The target was a cytochrome P450 from Pseudomonadota.

Target sequence: MNELEEVKTCEAQLRLAMLSSDVEGLSALIDEGLVFTGPDGSVLGKAQDLSAHQSGLLKLERLDVLSCDLHRVENMVFTTTKAKLVGRFGDMRIDGIHAYTRLWSRASGQWQVVAGQVGRIA

Starting binder sequence: MSDLLEAIASAKSKEDQIEILKSQLKDLKEAIEQAKELIKQVEKSENSFGKEKKKEIIKGLKIVKKQLKAELKELKKLIKQIEKELKEEKQ

Co-folded model of the target and the binder:
Amino acid sequence: MNELEEVKTCEAQLRLAMLSSDVEGLSALIDEGLVFTGPDGSVLGKAQDLSAHQSGLLKLERLDVLSCDLHRVENMVFTTTKAKLVGRFGDMRIDGIHAYTRLWSRASGQWQVVAGQVGRIA
Amino acid sequence: MSDLLEAIASAKSKEDQIEILKSQLKDLKEAIEQAKELIKQVEKSENSFGKEKKKEIIKGLKIVKKQLKAELKELKKLIKQIEKELKEEKQ
């Protein structure tokens, strides 16, 4: 399985873990040094991202992938995923087309997200 | 890449090829803007692992951006070539 196919699998695993709030699965896919920016512009590290799922602060009801583009660059993979998101982050309703941007690295020995962001695009 | 090449090979006309390539061009421009924005957010972040990890992430993102811009340049050239060929066929 080539690196792009491996990361496609990791993206699918991440989606399922996000939908089910599978903190253990998320932890395996996220680098300890994660920098992630949420739809409200807040910047989260790994612990804060996992805590949002574990506490129920972030709850996703739908994450329907519309497209996923992958770009292999040296030993990394950069992904852009368009998805329909439905859910809630605290008091904020999530309902719209969103773009996830992620940088994946295998430096830890397994594919992990080292940086990412999500923003509403429609 | 092979998905794009397969789509172009399956296209029934140069007009259809141009439409496919322009859609890819739009996606590539969006990816470049997403990379630029992510660099900015990482640069301003306080990260828990210190300066060296931050530098590595930013370096990686800048390499991604550079490669995406090179791909964009090549895609624009291909679109222009196909448009030129189509114009010549209509003369």

All structures and binding outcomes described here were predicted by computation, and none was measured in an assay.

The first design, A35S+L61N, altered two nonpolar binder residues: Ala35 in helix 2, which rested on the target's Phe78, and Leu61 in helix 3, which lay against Phe78 and Leu103. Predicted binding was greatly reduced, and the starting sequence remained the parent. The variant could not be placed reliably on the target. Polar groups probably suited this hydrophobic patch poorly, although either mutation could have been responsible.

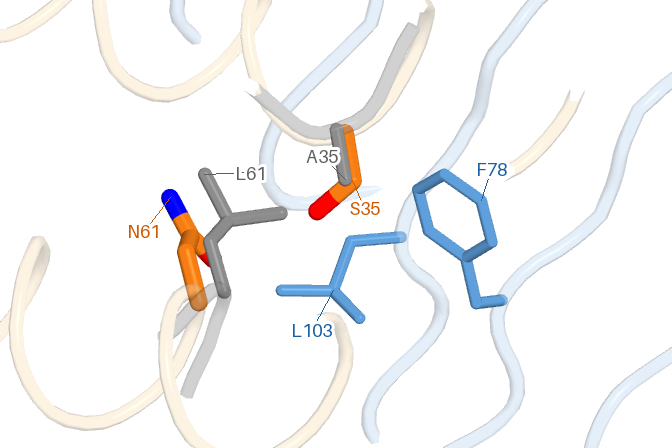
L61N and A35S near target Phe78 and Leu103, with the variant laid onto the parent's pose; old side chains are gray, new ones orange and target residues blue. The close-ups each come from a single predicted structure, whose polar contacts are dashed; the text follows the consensus of the predictions, so the two can differ.

In D27E+L68V, the binder's Asp27 had formed a salt bridge with target Lys82 close to the like-charged Asp69, while Leu68 had touched target His71 and Phe78. The modelled interface deteriorated, and the pair was dropped. Glu27 kept both charge interactions, but Val68 no longer reached Phe78, suggesting that the shorter side chain cost some packing.

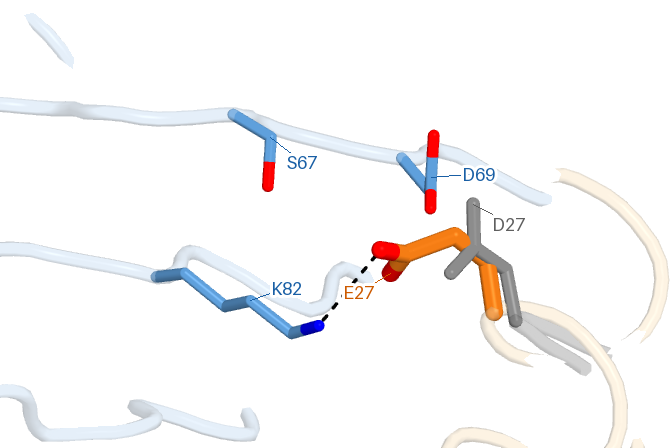
D27E with target Ser67, Asp69 and Lys82.

Q24H+E37N replaced the binder's Gln24, which had no stable target contact, and Glu37, which only grazed target Gln117. Predicted affinity was much higher, and this design became the parent. His24 brushed target Asp69, while Asn37 packed against Gln117 and hydrogen-bonded to it. The binder's Gln34 also gained a hydrogen bond to the backbone of target Ala99. A neutral amide plausibly made a better partner for Gln117, but neither mutation was tested alone.

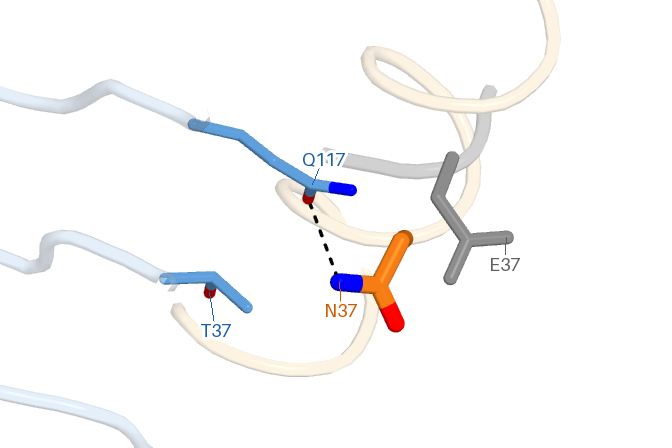
E37N with target Thr37 and Gln117.

Q34M+E71I changed that same Gln34, which hydrogen-bonded to target Ala99 and Thr101, together with the binder's Glu71, which lightly touched target His71. Predicted binding was reduced, so the parent was kept. Ile71 remained marginal, and Met34 spread across target Ala99, Tyr100, Thr101, Gln117 and Val118 without the hydrogen bonds. Broader packing apparently could not replace them.

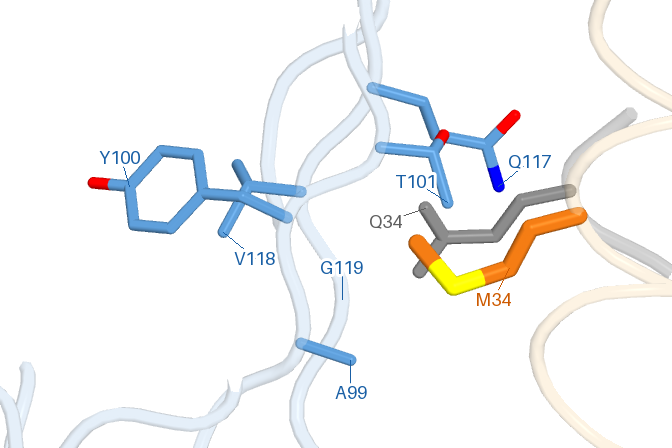
Q34M with target Ala99, Tyr100, Thr101 and Gln117 to Gly119.

I8V shortened a residue in binder helix 1 that made no lasting contact with the target. Predicted binding was essentially unchanged, and the mutation was not retained. Val8 likewise lay outside the interface.

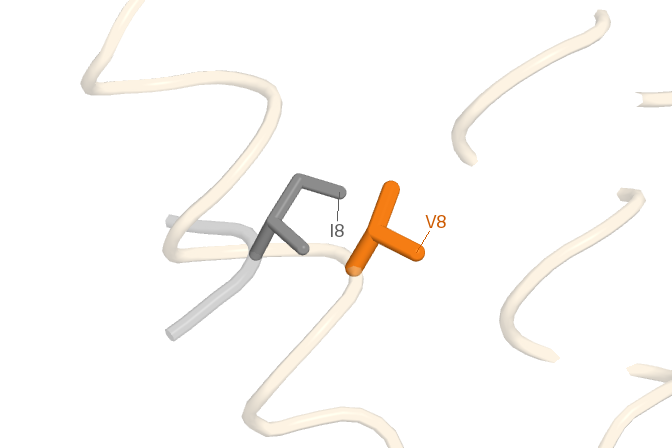
I8V, with no target residue near enough to be drawn.

The binder's Ile63, mutated in I63M, had packed against target Val73 and Glu74. The modelled interface deteriorated sharply, and isoleucine stayed. Met63 touched only Glu74, the binder shifted, and its Asp27 lost the salt bridge to target Lys82. The branched side chain may have held the helix against Val73 in a way that flexible methionine could not.

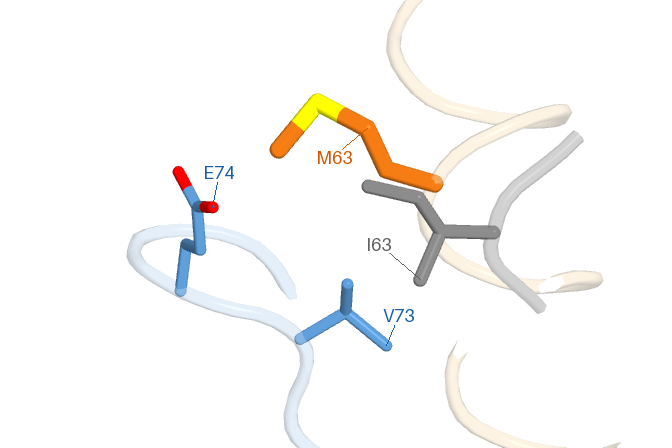
I63M with target Val73 and Glu74.

D27F+Q34K replaced the binder's salt-bridge partner for target Lys82 and its hydrogen-bond partner for Ala99 and Thr101. Predicted affinity was far lower, and the design was discarded. No dependable binding pose emerged. Phenylalanine cannot form a salt bridge and lysine cannot accept hydrogen bonds, so either change may have removed an anchor.

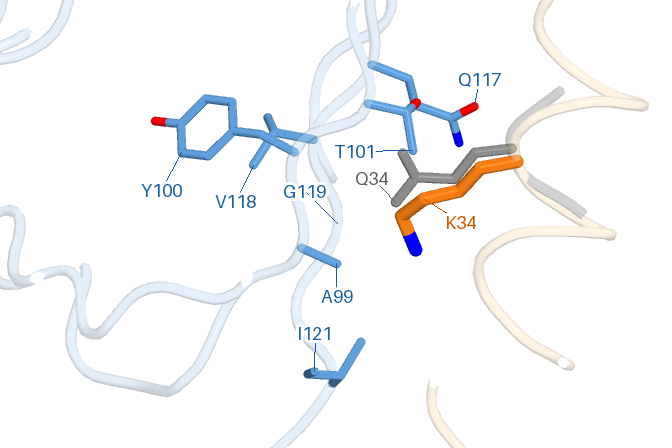
Q34K with target Ala99 to Thr101, Gln117 to Gly119 and Ile121.

In the design E30F+I57V, the binder's Glu30 had leaned on target Ile121, and Ile57 on target Val114. Predicted binding was reduced, and neither mutation was kept. Val57 still met Val114, and Phe30 added contacts with target Lys82 and Ala99, but the binder's Gln34 lost its hydrogen bonds to the Ala99 and Thr101 backbone. The ring may have crowded this polar site.

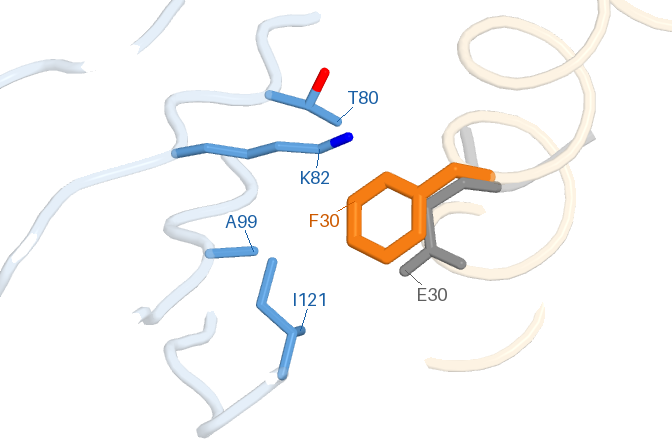
E30F with target Thr80, Lys82, Ala99 and Ile121, with the old binder laid onto the new pose.

L68H changed only the binder's Leu68, which in this parent packed against target His71. Predicted affinity fell steeply, and leucine was retained. His68 still touched His71, but the binder's neighboring Val64 no longer did. A flat, polar ring probably fitted this spot less well than an aliphatic chain.

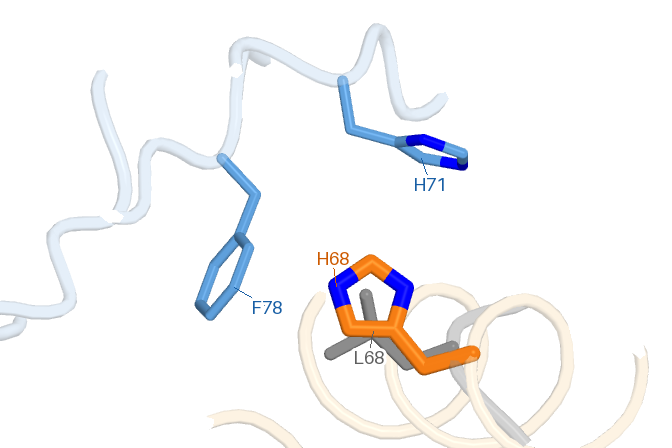
L68H with target His71 and Phe78.

N37Y put an aromatic ring in place of the binder's Asn37, the hydrogen-bond partner of target Gln117. The modelled interface deteriorated greatly, leaving the parent in place. Tyr37 packed on target Thr37 and Gln117, but the hydrogen bond disappeared, as did the one from binder Gln34 to target Ala99. The position seemed to need a compact polar group more than added surface.

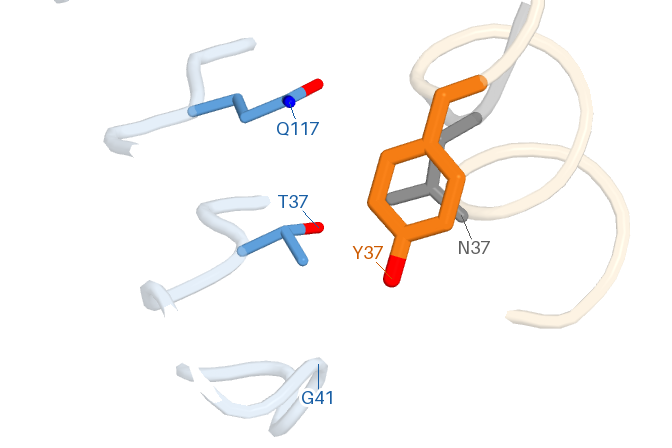
N37Y with target Thr37, Gly41 and Gln117.

With L68Q, the binder's leucine against target His71 became an amide of similar size. Predicted binding was strongly reduced, and the mutation was set aside. Gln68 only skimmed target Phe78 and Thr80, and both it and binder Val64 lost contact with His71. As with histidine, polarity was the likely drawback.

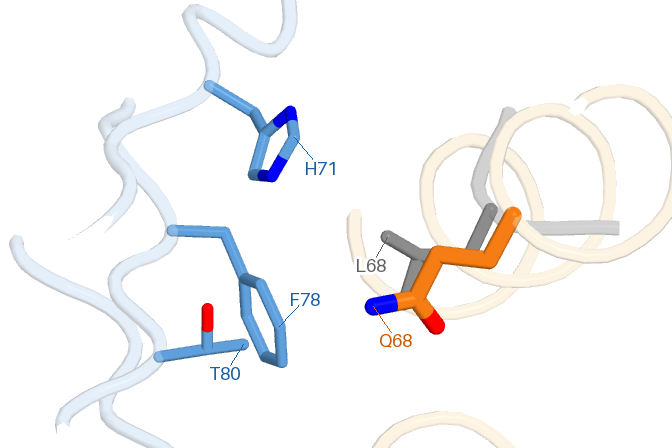
L68Q with target His71, Phe78 and Thr80.

G60A added a methyl group to binder helix 3, where glycine had scarcely reached target Val73 and Met76. Predicted binding was improved, and this design became the parent. Ala60 packed against target Val73 and Leu103, and the binder's Glu71 settled against target His71. The methyl probably filled a small hydrophobic gap, and alanine's greater helix propensity may also have helped.

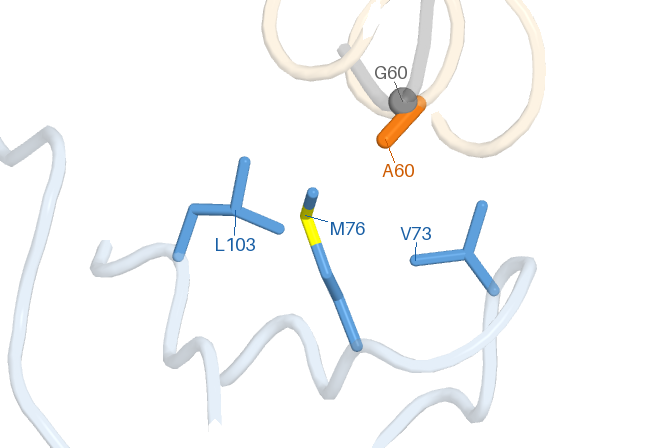
G60A with target Val73, Met76 and Leu103.

A31E+I57F enlarged the binder's Ala31, which sat on target Thr80, and Ile57, which touched target Leu103 and Val114. Predicted affinity was much lower, so the parent stood. Phe57 additionally reached target Met76, while Glu31 hydrogen-bonded to Thr80 but lay close to the target's Asp69. Charge repulsion, crowding by the ring, or both could have outweighed the new contacts.

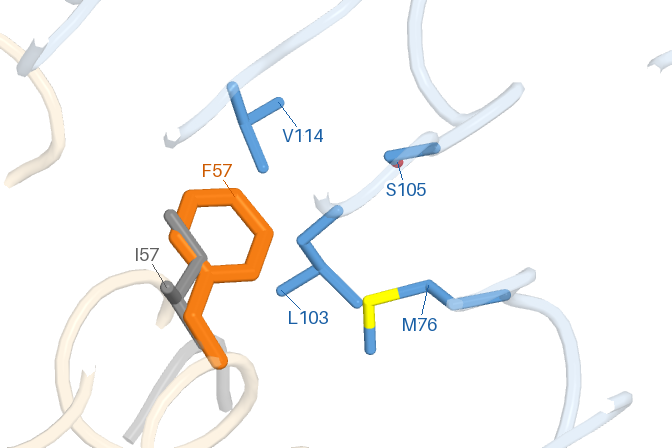
I57F with target Met76, Leu103, Ser105 and Val114.

In Q34H+L38F, the binder's Gln34 had hydrogen-bonded to target Ala99 and Thr101, and Leu38 had covered target Ala115, Gly116 and Gln117. The modelled interface deteriorated severely, and both mutations were dropped. His34 merely packed on Thr101, Phe38 extended to that residue too, and the binder moved. Lost hydrogen bonds and extra bulk were both plausible causes.

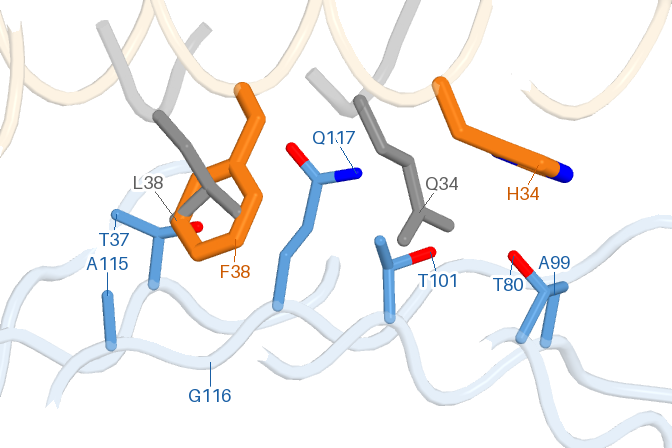
L38F and Q34H with target Thr37, Thr80, Ala99, Thr101 and Ala115 to Gln117.

N37G+L68Y altered the binder residues facing target Gln117 and His71, respectively. Predicted binding was reduced, and the parent was kept. Tyr68 packed against target His71 and Phe78 and hydrogen-bonded to Asp69, whereas Gly37 barely reached Gln117. Losing the amide, or placing glycine in a helix, may have cost more than tyrosine offered, but the pairing left tyrosine's own effect unknown.

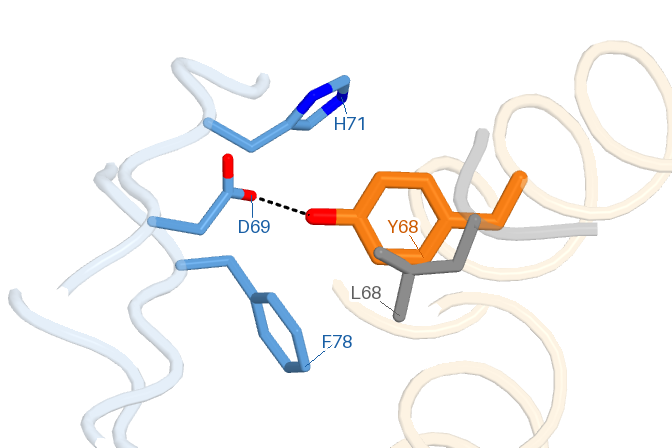
L68Y with target Asp69, His71 and Phe78.

E33K+Q67A changed the binder's Glu33, which had no persistent target contact, and Gln67, which lightly touched target His71 and Arg72. Predicted affinity stayed about the same, and the pair was not adopted. Neither new residue engaged the target. Both positions appeared peripheral, even though binder Val64 and Glu71 lost some packing.

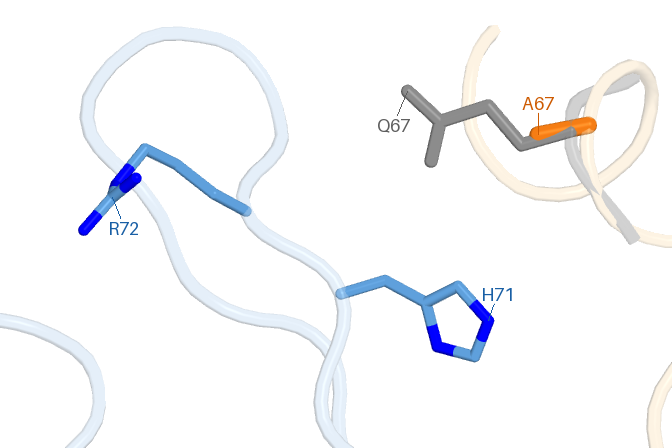
Q67A with target His71 and Arg72.

K59M removed the charge from the binder's Lys59, which formed a salt bridge with target Glu74. A large drop in predicted binding followed, and lysine stayed. Met59 made no steady contact, and the binder's Ile63 and Val64 lost their packing on target Glu74 and His71. The charge pair probably held this part of helix 3 in position.

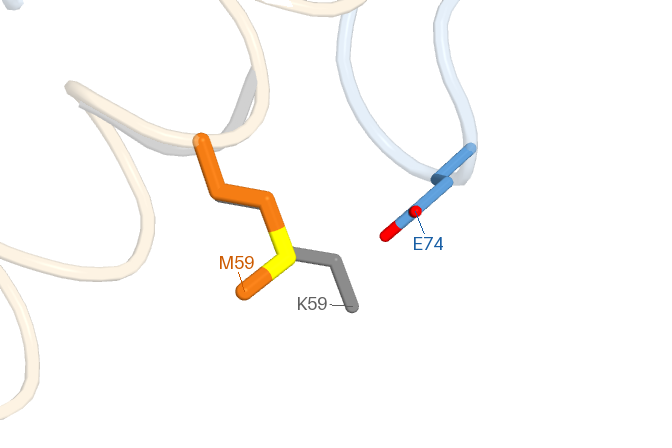
K59M with target Glu74.

K53R exchanged one basic residue for another where the binder formed a salt bridge with target Asp31. Predicted binding was effectively unchanged, so the parent was retained. Arg53 preserved the bridge, suggesting that either positive side chain could serve.

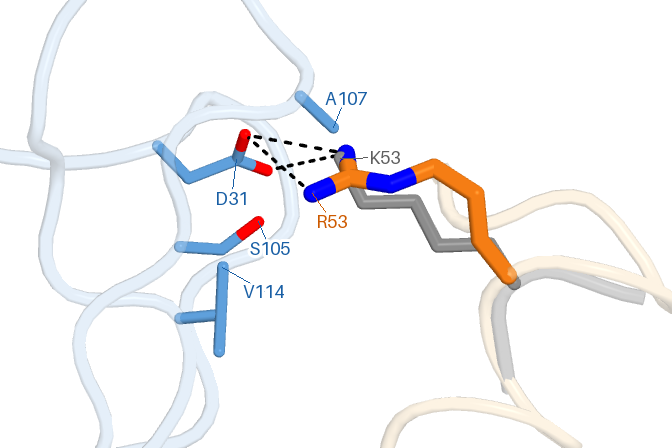
K53R with target Asp31, Ser105, Ala107 and Val114.

The best design overall was Q24H+E37N+G60A, with a confidently modelled interface and much higher predicted affinity than the starting binder.

Final binder sequence: MSDLLEAIASAKSKEDQIEILKSHLKDLKEAIEQAKNLIKQVEKSENSFGKEKKKEIIKALKIVKKQLKAELKELKKLIKQIEKELKEEKQ

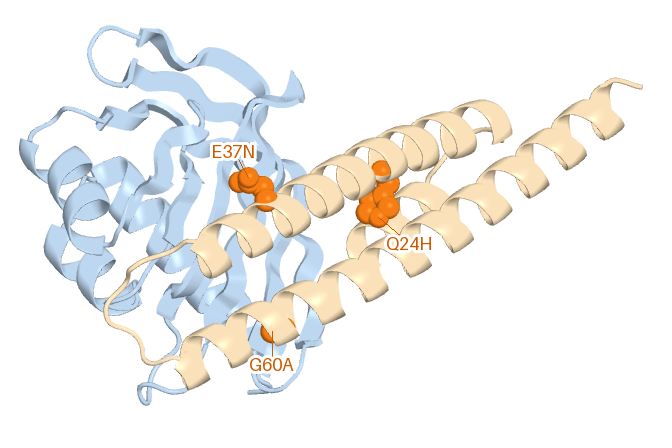
The final complex, with the target pale blue, the binder pale orange and side chains that differ from the start shown as orange spheres.

The predictions favored a binder that laid two helices across the target's strands. On helix 3, they favored aliphatic side chains at Ile57, Ala60, Leu61, Ile63, Val64 and Leu68, covering target His71, Val73, Phe78, Leu103 and Val114. Single mutations supported alanine over glycine at 60, isoleucine over methionine at 63, and leucine over histidine or glutamine at 68.

On helix 2, the favored residues were amides: Gln34 for target Ala99 and Thr101, and Asn37 for target Gln117, with Leu38 packed alongside. Salt bridges flanked these contacts, joining binder Asp27, Lys53 and Lys59 to target Lys82, Asp31 and Glu74. The charge at 59 appeared especially important, and arginine was tolerated at 53.

The predictions disfavored polar groups on the hydrophobic patch and the exchange of hydrogen bonds for bulk. Designs that enlarged binder positions 30, 31, 38 or 57 also fared worse, although each carried a second mutation. Added contacts generally did not pay when existing anchors were lost.